# A Nanobody Against a Lipocalin-like Domain: A Worked Example in Interface Design

The target is the lipocalin-like domain-containing protein from *Hoylesella marshii*, possibly one domain of a longer protein. The binder is a nanobody of 121 residues. No assay stands behind this example: the structures and the effects on binding are all computed, not measured.

Target sequence: MWHLEHIDTLATGGTCSLAKQRLFWSFQGRLLDLSDKDNNHRHCLARFLHQEDSLKLHSPYEYDREHGDKPLTAPTLLIPYGIGSLQEGFRVESLSSSKLILRSKHLQLRLRKF

Starting binder sequence: QVQLVESGGRLVQTGGSLRLSCAASGDTSRIFVMGWFRQAPGKEREFVAAIDVKYNIPYYADSVAGRFTISRDNAKNTVALQMNSLKPEDTAIYYCAAYAPGGGGGYEEYWGQGTQVTVSS

Predicted complex (target, then binder):
Amino acid sequence: MWHLEHIDTLATGGTCSLAKQRLFWSFQGRLLDLSDKDNNHRHCLARFLHQEDSLKLHSPYEYDREHGDKPLTAPTLLIPYGIGSLQEGFRVESLSSSKLILRSKHLQLRLRKF
Amino acid sequence: QVQLVESGGRLVQTGGSLRLSCAASGDTSRIFVMGWFRQAPGKEREFVAAIDVKYNIPYYADSVAGRFTISRDNAKNTVALQMNSLKPEDTAIYYCAAYAPGGGGGYEEYWGQGTQVTVSS
């Protein structure tokens, strides 16, 4: 389980701390689980493919135990987790036992092992 | 209870620029994302742009990236969409949207009435 701690905006060089939020990325089989332990944001899932320094996300959906999974048609529920596209690509800039750094077209995400 | 009011839609020529605005009122303290969607005649409503309210991080559909800029101006409950290099395919009703946490881990989705943008050749 990875805690999302920072989002960096590549175009401006700006940095946003999310260390006080409890937003997590968890890789479980072929699914990425996106959760908020404070229940302020929707629980979402996406399929992922990790090959060397590439992480690709696709087929995101909203987890809904009562109504079944709802495929997302816009990235609005994913935005709090640092994902801005329904088909999102990251370069894995760093992966260690404690740190994960991902770079998309517009953003850099800094996550820490929880 | 959130109310959204769009403004700024009008007729412009291809290559022109236009700025849309959306003001949110009511119980706005829990809004976490605001954005813009559009619907052209005979098409489904599609995502245009969104902004994270707390950190002001912008997101764009590929079709508008580099031409449109979403921002939150002066008031934290108001968003703007600067549209440059407009094309006829940008012709649509533009809707403001806002998202807030709902009860029980759900969410609430609020929509404006829309503003017409028409881009002529």

Residues are numbered sequentially along each chain shown, not by an antibody scheme.

In the starting model, all three of the binder's CDR loops and part of its framework meet the target. From CDR1, Phe32 lies against target residues His41 and Pro80, while Val33 nestles against Thr76 and Ile79. Framework residues Phe37 and Phe47 cover the target's loop at Ala74, Pro75 and Thr76. In CDR2, Tyr55 contacts Cys16 and Leu18 and hydrogen-bonds to the backbone of Ser17; Ile57 meets Ile7 and Cys16; Tyr59 sits among Ile79, Gly84 and Leu107. CDR3 contributes Tyr99 at Thr76, Pro101 at Asn40, and Tyr107 at Arg42 and Leu77.

Each trial modifies the best design so far, called the incumbent. At the outset, that is the starting design.

## Trial 1: Phe32Tyr

This swap in CDR1 replaces a phenylalanine that rests on the target's His41 and Pro80. Predicted consequence of Phe32Tyr: strengthened binding. The swap is carried forward. Tyr32 keeps both contacts, and the binder's Tyr99 gains a hydrogen bond to Thr76. A likely reason is that tyrosine keeps the aromatic ring while adding a polar hydroxyl, which suits a site containing both histidine and proline.

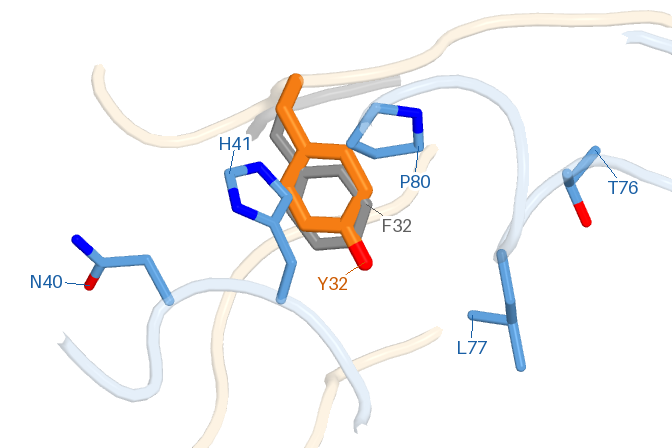
Close-up of Phe32Tyr near target residues Asn40, His41, Thr76, Leu77 and Pro80, with the old side chain in gray, the new one in orange and the target's residues in blue. In every panel, a dashed line is a polar contact in that particular model; the description keeps to bonds found in a majority of the models.

## Trial 2: Gly106Val

Gly106, in CDR3, makes only marginal contact with the target's Arg42. Carrying Gly106Val, the binder is predicted to form an interaction with the target that is weaker than the incumbent's, so the swap is dropped. Val106 grazes Asn39 instead, and the bond between Tyr99 and Thr76 disappears. The added bulk may disturb the loop without earning a useful contact.

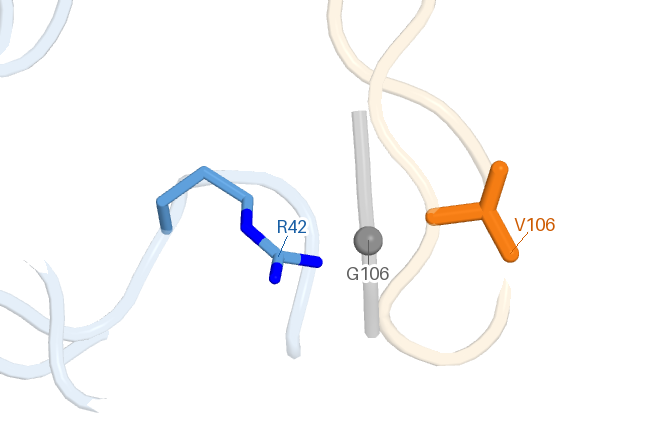
Close-up of Gly106Val near the target's Arg42.

## Trial 3: Tyr55Leu

Tyr55, in CDR2, touches the target's Cys16 and Leu18. In the incumbent, its side chain hydrogen-bonds to Gln21 as well as to the backbone of Ser17. Tyr55Leu, when placed in the incumbent, is predicted to leave binding where it was, and the incumbent stands. Leu55 gives up the hydrogen bonds and settles against Ile7 and Cys16. Greasy contact probably compensates for the lost polar ones.

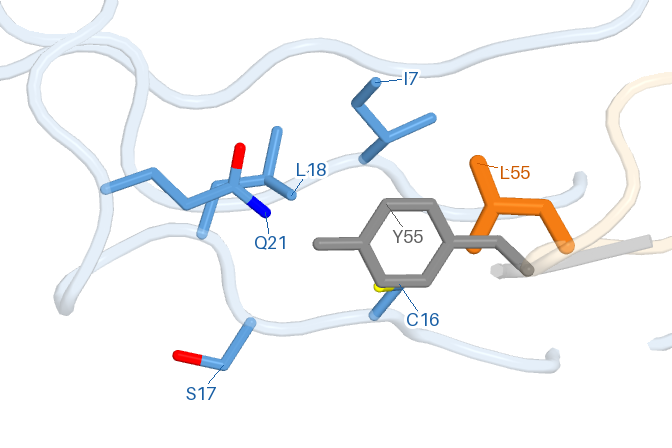
Close-up of Tyr55Leu near target residues Ile7, Cys16, Ser17, Leu18 and Gln21.

## Trial 4: Tyr55Met and Ile57Phe

Two CDR2 swaps arrive together. Tyr55 has the contacts just described; Ile57 lies against the target's Ile7 and Leu107. The grip of the Tyr55Met, Ile57Phe variant on the target is predicted to tighten, and by a large margin. Both swaps are carried forward.

Met55 now meets Ile7 and Cys16, while Phe57 reaches Thr9, His106 and Leu107. Neighboring Lys54 also gains contact with Cys16 and Leu18, and its side chain hydrogen-bonds to the backbone of Ser17. The pair plausibly fills more of this largely nonpolar patch, but the trial cannot divide the credit between them.

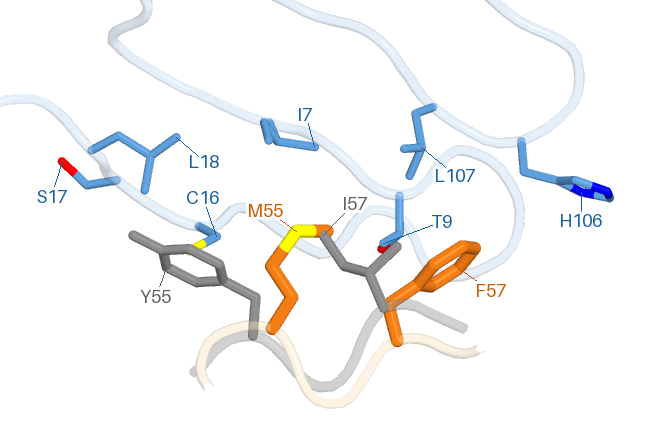
Close-up of Tyr55Met and Ile57Phe near target residues Ile7, Thr9, Cys16, Ser17, Leu18, His106 and Leu107.

## Trial 5: Pro101Phe

Pro101, in CDR3, sits against the target's Asn40. The Pro101Phe variant of the binder is predicted to lose affinity, and the incumbent is retained. Phe101 touches the same Asn40, so the contacts do not explain the loss. One possibility is that a large nonpolar ring is poorly matched to a polar asparagine.

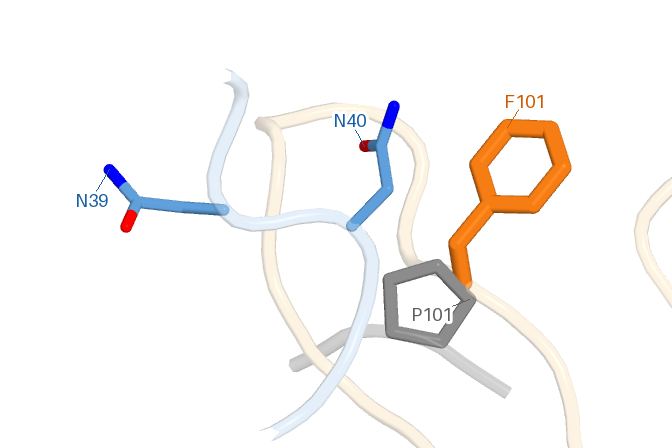
Close-up of Pro101Phe near target residues Asn39 and Asn40.

## Trial 6: Pro101Tyr and Tyr107Arg

Both swaps fall in CDR3. Pro101 again starts on Asn40, and Tyr107 lies against the target's Arg42, Glu62 and Leu77. With Pro101Tyr and Tyr107Arg, the binder is predicted to hold the target just as firmly, and neither swap is kept.

Tyr101 stays on Asn40. Arg107 touches His41 and Arg42, its side chain bonding to the backbone of His41 and its own backbone to Arg42. The binder's Glu109 forms a salt bridge with Arg42. These gains may be offset by the like charges of Arg107 and Arg42 lying close together.

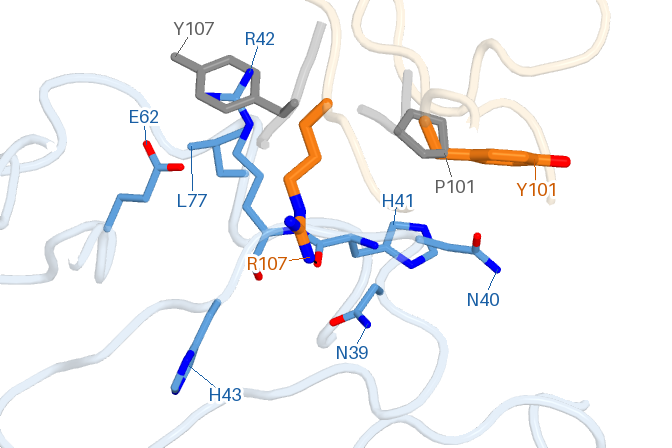
Close-up of Pro101Tyr and Tyr107Arg near target residues Asn39, Asn40, His41, Arg42, His43, Glu62 and Leu77.

## Trial 7: Asp52Gln

Asp52, in CDR2, rests on the target's Ile79. Predicted consequence of Asp52Gln: preserved binding. The incumbent remains as it was. Gln52 makes the same contact, which suggests that the negative charge of aspartate matters little here.

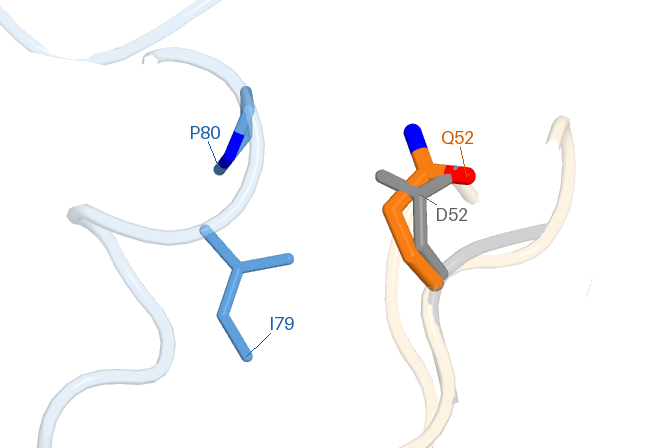
Close-up of Asp52Gln near target residues Ile79 and Pro80.

## Trial 8: Tyr32Phe

This swap reverses the one in Trial 1, now with Met55 and Phe57 in place. Tyr32 lies on the target's His41 and Pro80. Carrying Tyr32Phe, the binder is predicted to form an interaction with the target that is weaker than the incumbent's, and Tyr32 stays. Phe32 keeps both contacts, so the difference probably lies in the missing hydroxyl.

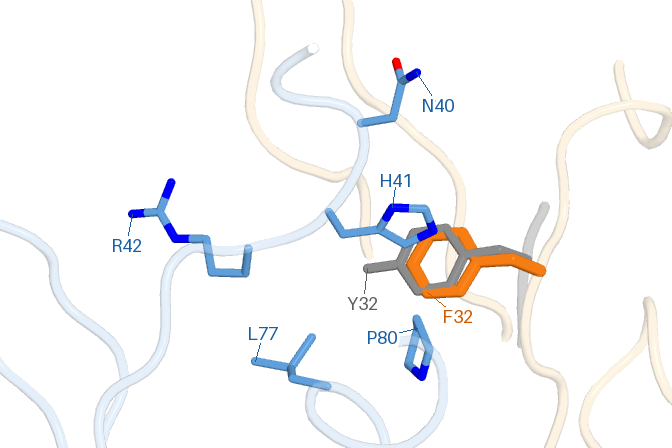
Close-up of Tyr32Phe near target residues Asn40, His41, Arg42, Leu77 and Pro80.

## Trial 9: Ala50Gln

Ala50, at the start of CDR2, only just reaches the target's Thr76 and Ile79. Ala50Gln, when placed in the incumbent, is predicted to shift binding unfavorably, and strongly so. It is set aside.

Gln50 presses on Ile79, and the whole binder changes its placement. Tyr32 trades His41 and Pro80 for Leu77, Val33 loses Ile79, and Asp52 picks up a hydrogen bond to His41. The longer side chain probably does not fit in the space that alanine occupies.

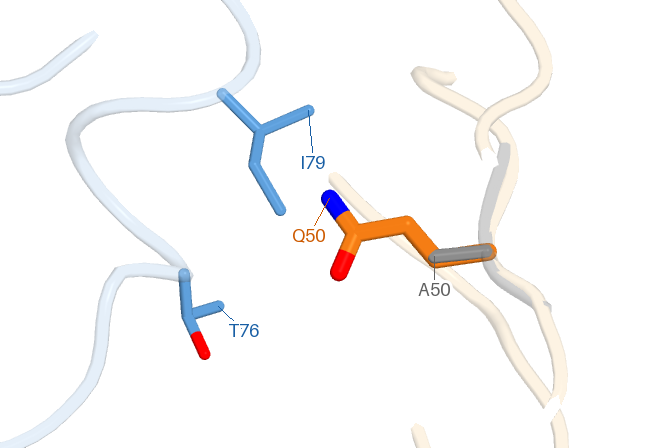
Close-up of Ala50Gln near target residues Thr76 and Ile79, with the old binder laid onto the new pose.

## Trial 10: Val33Tyr

Val33, in CDR1, fits against the target's Thr76 and Ile79. The grip of the Val33Tyr variant on the target is predicted to loosen greatly, and valine is retained. Tyr33 gains a hydrogen bond to Thr76 but loses Ile79. Elsewhere, Asp52 also leaves Ile79, while Lys54 loses Leu18 and its bond to the Ser17 backbone. The ring is probably too large for this position, and one new hydrogen bond does not repay the disruption.

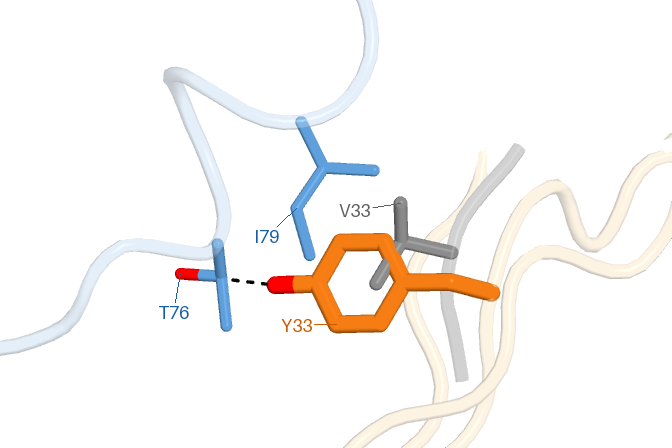
Close-up of Val33Tyr near target residues Thr76 and Ile79.

## Trial 11: Tyr32Leu

Tyr32 still covers the target's His41 and Pro80. The Tyr32Leu variant of the binder is predicted to lose affinity, leaving the incumbent unchanged. Leu32 holds on to His41 only; Val33 picks up Pro80, and Tyr99 loses its hydrogen bond to Thr76. Leucine is nonpolar but offers neither an aromatic ring nor a hydroxyl, a likely handicap here.

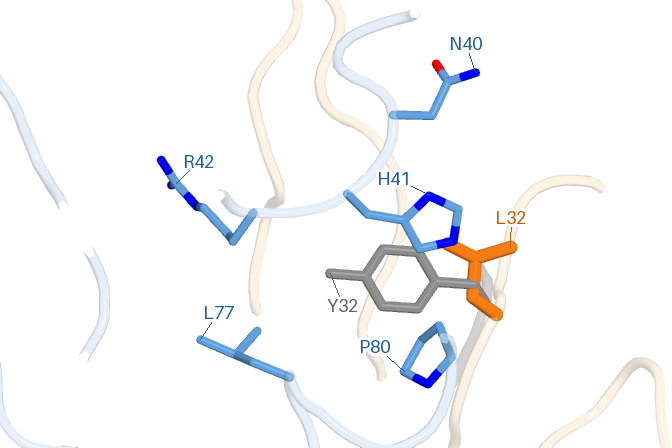
Close-up of Tyr32Leu near target residues Asn40, His41, Arg42, Leu77 and Pro80.

## Trial 12: Tyr107Lys

Tyr107 lies against the target's Arg42, Glu62 and Leu77. With Tyr107Lys, the binder is predicted to hold the target more firmly, and the swap is carried forward. Yet Lys107 has only a faint contact with Arg42, and Lys54 loses its bond to the Ser17 backbone. The contacts do not account for this improvement.

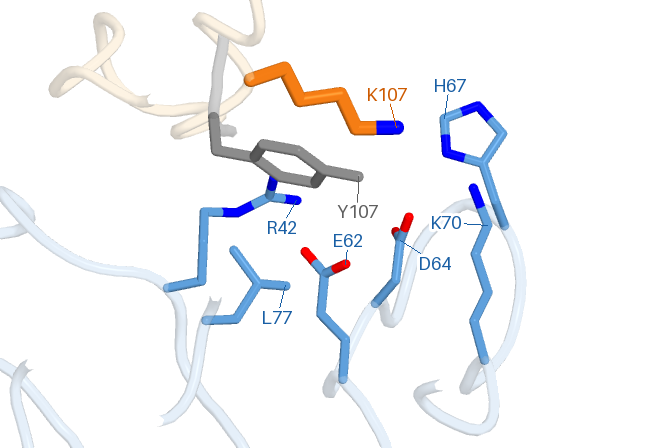
Close-up of Tyr107Lys near target residues Arg42, Glu62, Asp64, His67, Lys70 and Leu77.

## Trial 13: Ala50Pro

Ala50 remains at the edge of contact with the target's Thr76 and Ile79. Predicted consequence of Ala50Pro: weakened binding. Alanine stays. Pro50 rests on Ile79, but Phe37 loses Ala74, Phe47 loses Thr76, and Tyr99 loses its hydrogen bond to Thr76. Even this modest increase in size seems to cost more than it brings.

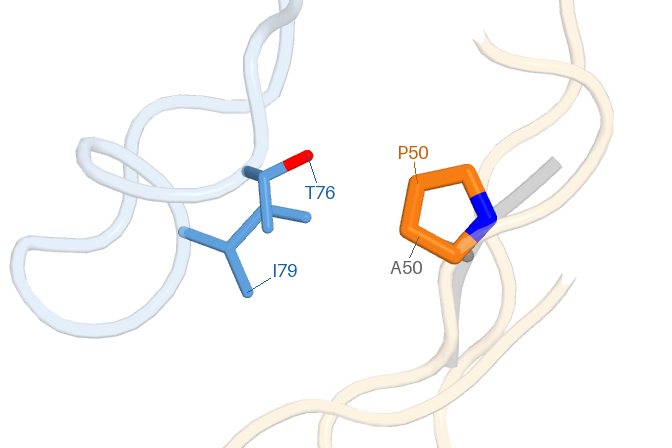
Close-up of Ala50Pro near target residues Thr76 and Ile79.

## Trial 14: Val33Trp

Val33 occupies the same place by the target's Thr76 and Ile79. Carrying Val33Trp, the binder is predicted to form an interaction with the target that is far weaker than the incumbent's, and the swap is rejected.

Trp33 touches Thr76 and hydrogen-bonds to its backbone, but loses Ile79. Tyr99 now bonds to His41 and the Asn40 backbone, and Met55 reaches Thr9. Against that, Arg30 loses its bond to Asn40, Asp52 loses Ile79, and Lys54 loses Leu18. Excess bulk is again the likely problem.

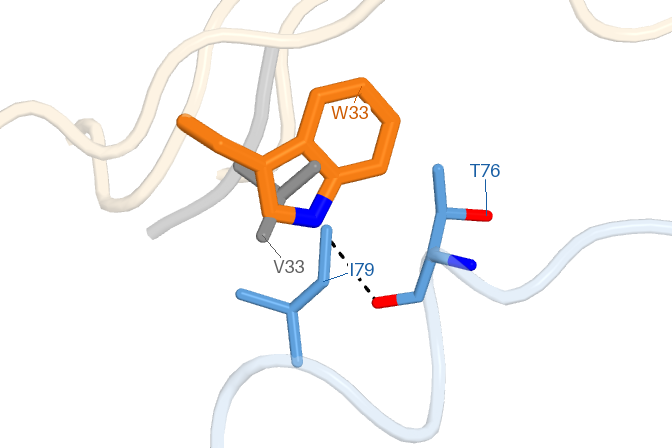
Close-up of Val33Trp near target residues Thr76 and Ile79.

## Trial 15: Ala50Glu and Met55Ile

Ala50 skirts the target's Thr76 and Ile79, while Met55 contacts Ile7 and Cys16. Ala50Glu and Met55Ile, when placed together in the incumbent, are predicted to shift binding unfavorably, and neither is adopted.

Glu50 contacts and hydrogen-bonds to Thr76, and Ile55 adds Leu107 to its predecessor's contacts. However, Phe37 and Phe47 both lose Thr76, and Arg30 loses its bond to Asn40. Glu50 may be crowding the phenylalanines, though the share due to each swap is unknown.

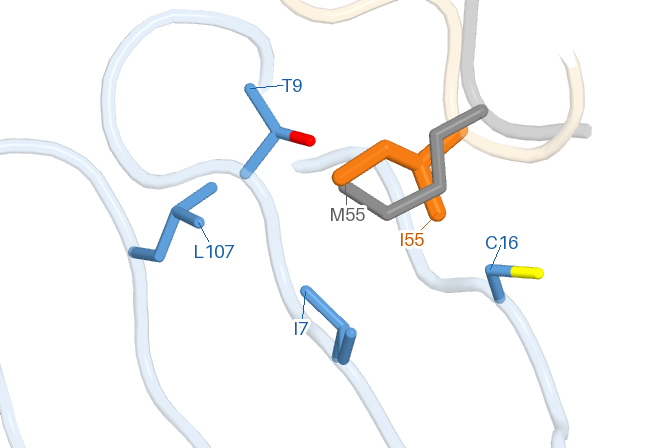
Close-up of Met55Ile near target residues Ile7, Thr9, Cys16 and Leu107.

## Trial 16: Tyr32Leu and Tyr99Asn

Tyr32 covers the target's His41 and Pro80; Tyr99, in CDR3, contacts Thr76 and Leu77 and hydrogen-bonds to Thr76. The grip of the Tyr32Leu, Tyr99Asn variant on the target is predicted to loosen, so both tyrosines remain. Leu32 keeps only His41, Asn99 scarcely reaches Thr76 and Leu77, and Arg30 loses its bond to Asn40. Losing two aromatic rings probably hurts, but the cost of Tyr99Asn alone is not isolated.

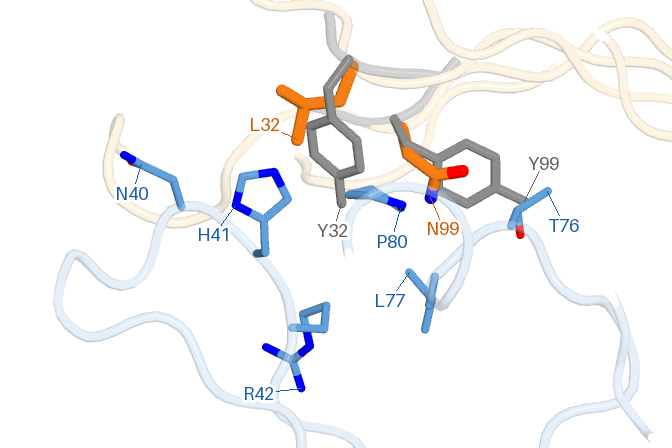
Close-up of Tyr32Leu and Tyr99Asn near target residues Asn40, His41, Arg42, Thr76, Leu77 and Pro80.

## Trial 17: Gly105Ser and Lys107Arg

Gly105 has no lasting contact with the target in the incumbent, and Lys107 is only loosely placed near Arg42. The Gly105Ser, Lys107Arg variant of the binder is predicted to keep its affinity, and the incumbent stands. Ser105 likewise finds no stable partner. Arg107 forms a salt bridge with Glu62 but lies close to the like charges of Arg42 and Lys70, so attraction and repulsion may roughly cancel.

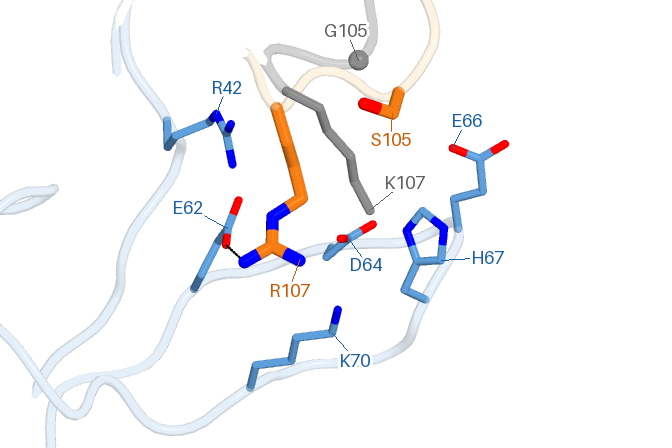
Close-up of Gly105Ser and Lys107Arg near target residues Arg42, Glu62, Asp64, Glu66, His67 and Lys70.

## The Final Design

The overall best is the incumbent from Trial 12, carrying Phe32Tyr, Tyr55Met, Ile57Phe and Tyr107Lys. It is predicted to bind far better than the starting design, and its modelled interface is a confident one.

Final binder sequence: QVQLVESGGRLVQTGGSLRLSCAASGDTSRIYVMGWFRQAPGKEREFVAAIDVKMNFPYYADSVAGRFTISRDNAKNTVALQMNSLKPEDTAIYYCAAYAPGGGGGKEEYWGQGTQVTVSS

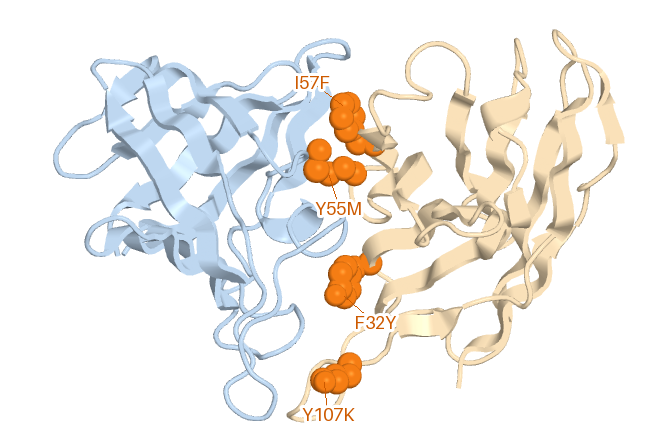
The whole final complex, with the target in pale blue, the binder in pale orange and the side chains that differ from the start shown as orange spheres.

## What This Target Wants from a Binder

The predictions favor a snug, mostly nonpolar interface with a few well-placed polar groups. At position 32, facing His41 and Pro80, they favor tyrosine: phenylalanine falls short in both directions of the comparison, and leucine also does worse. At position 33, by Thr76 and Ile79, they favor compact valine over tyrosine or tryptophan. Position 50 calls for alanine; glutamine and proline both weaken predicted binding, and glutamate does so in company with Met55Ile.

Facing Ile7, Thr9, Cys16 and Leu107, the predictions favor Met55 and Phe57 as a pair, with their separate contributions unresolved. Leucine at 55 merely matched the original tyrosine. Position 52 is tolerant, since aspartate and glutamine perform alike.

In CDR3, Tyr99 appears useful for its contacts with Thr76 and Leu77, though it was replaced only alongside Tyr32. Proline at 101 is favored over phenylalanine, while tyrosine there was tried only with Arg107. Glycine at 106 is favored over valine. Lysine at 107 is favored over tyrosine for reasons the contacts leave open; arginine, always tested with another swap, brought no gain. Phe37 and Phe47 cover the Ala74 to Thr76 loop throughout most of the trials but were never replaced themselves.

What the predictions advise against is added bulk at 33, 50 or 106, and a new contact bought by disturbing several old ones.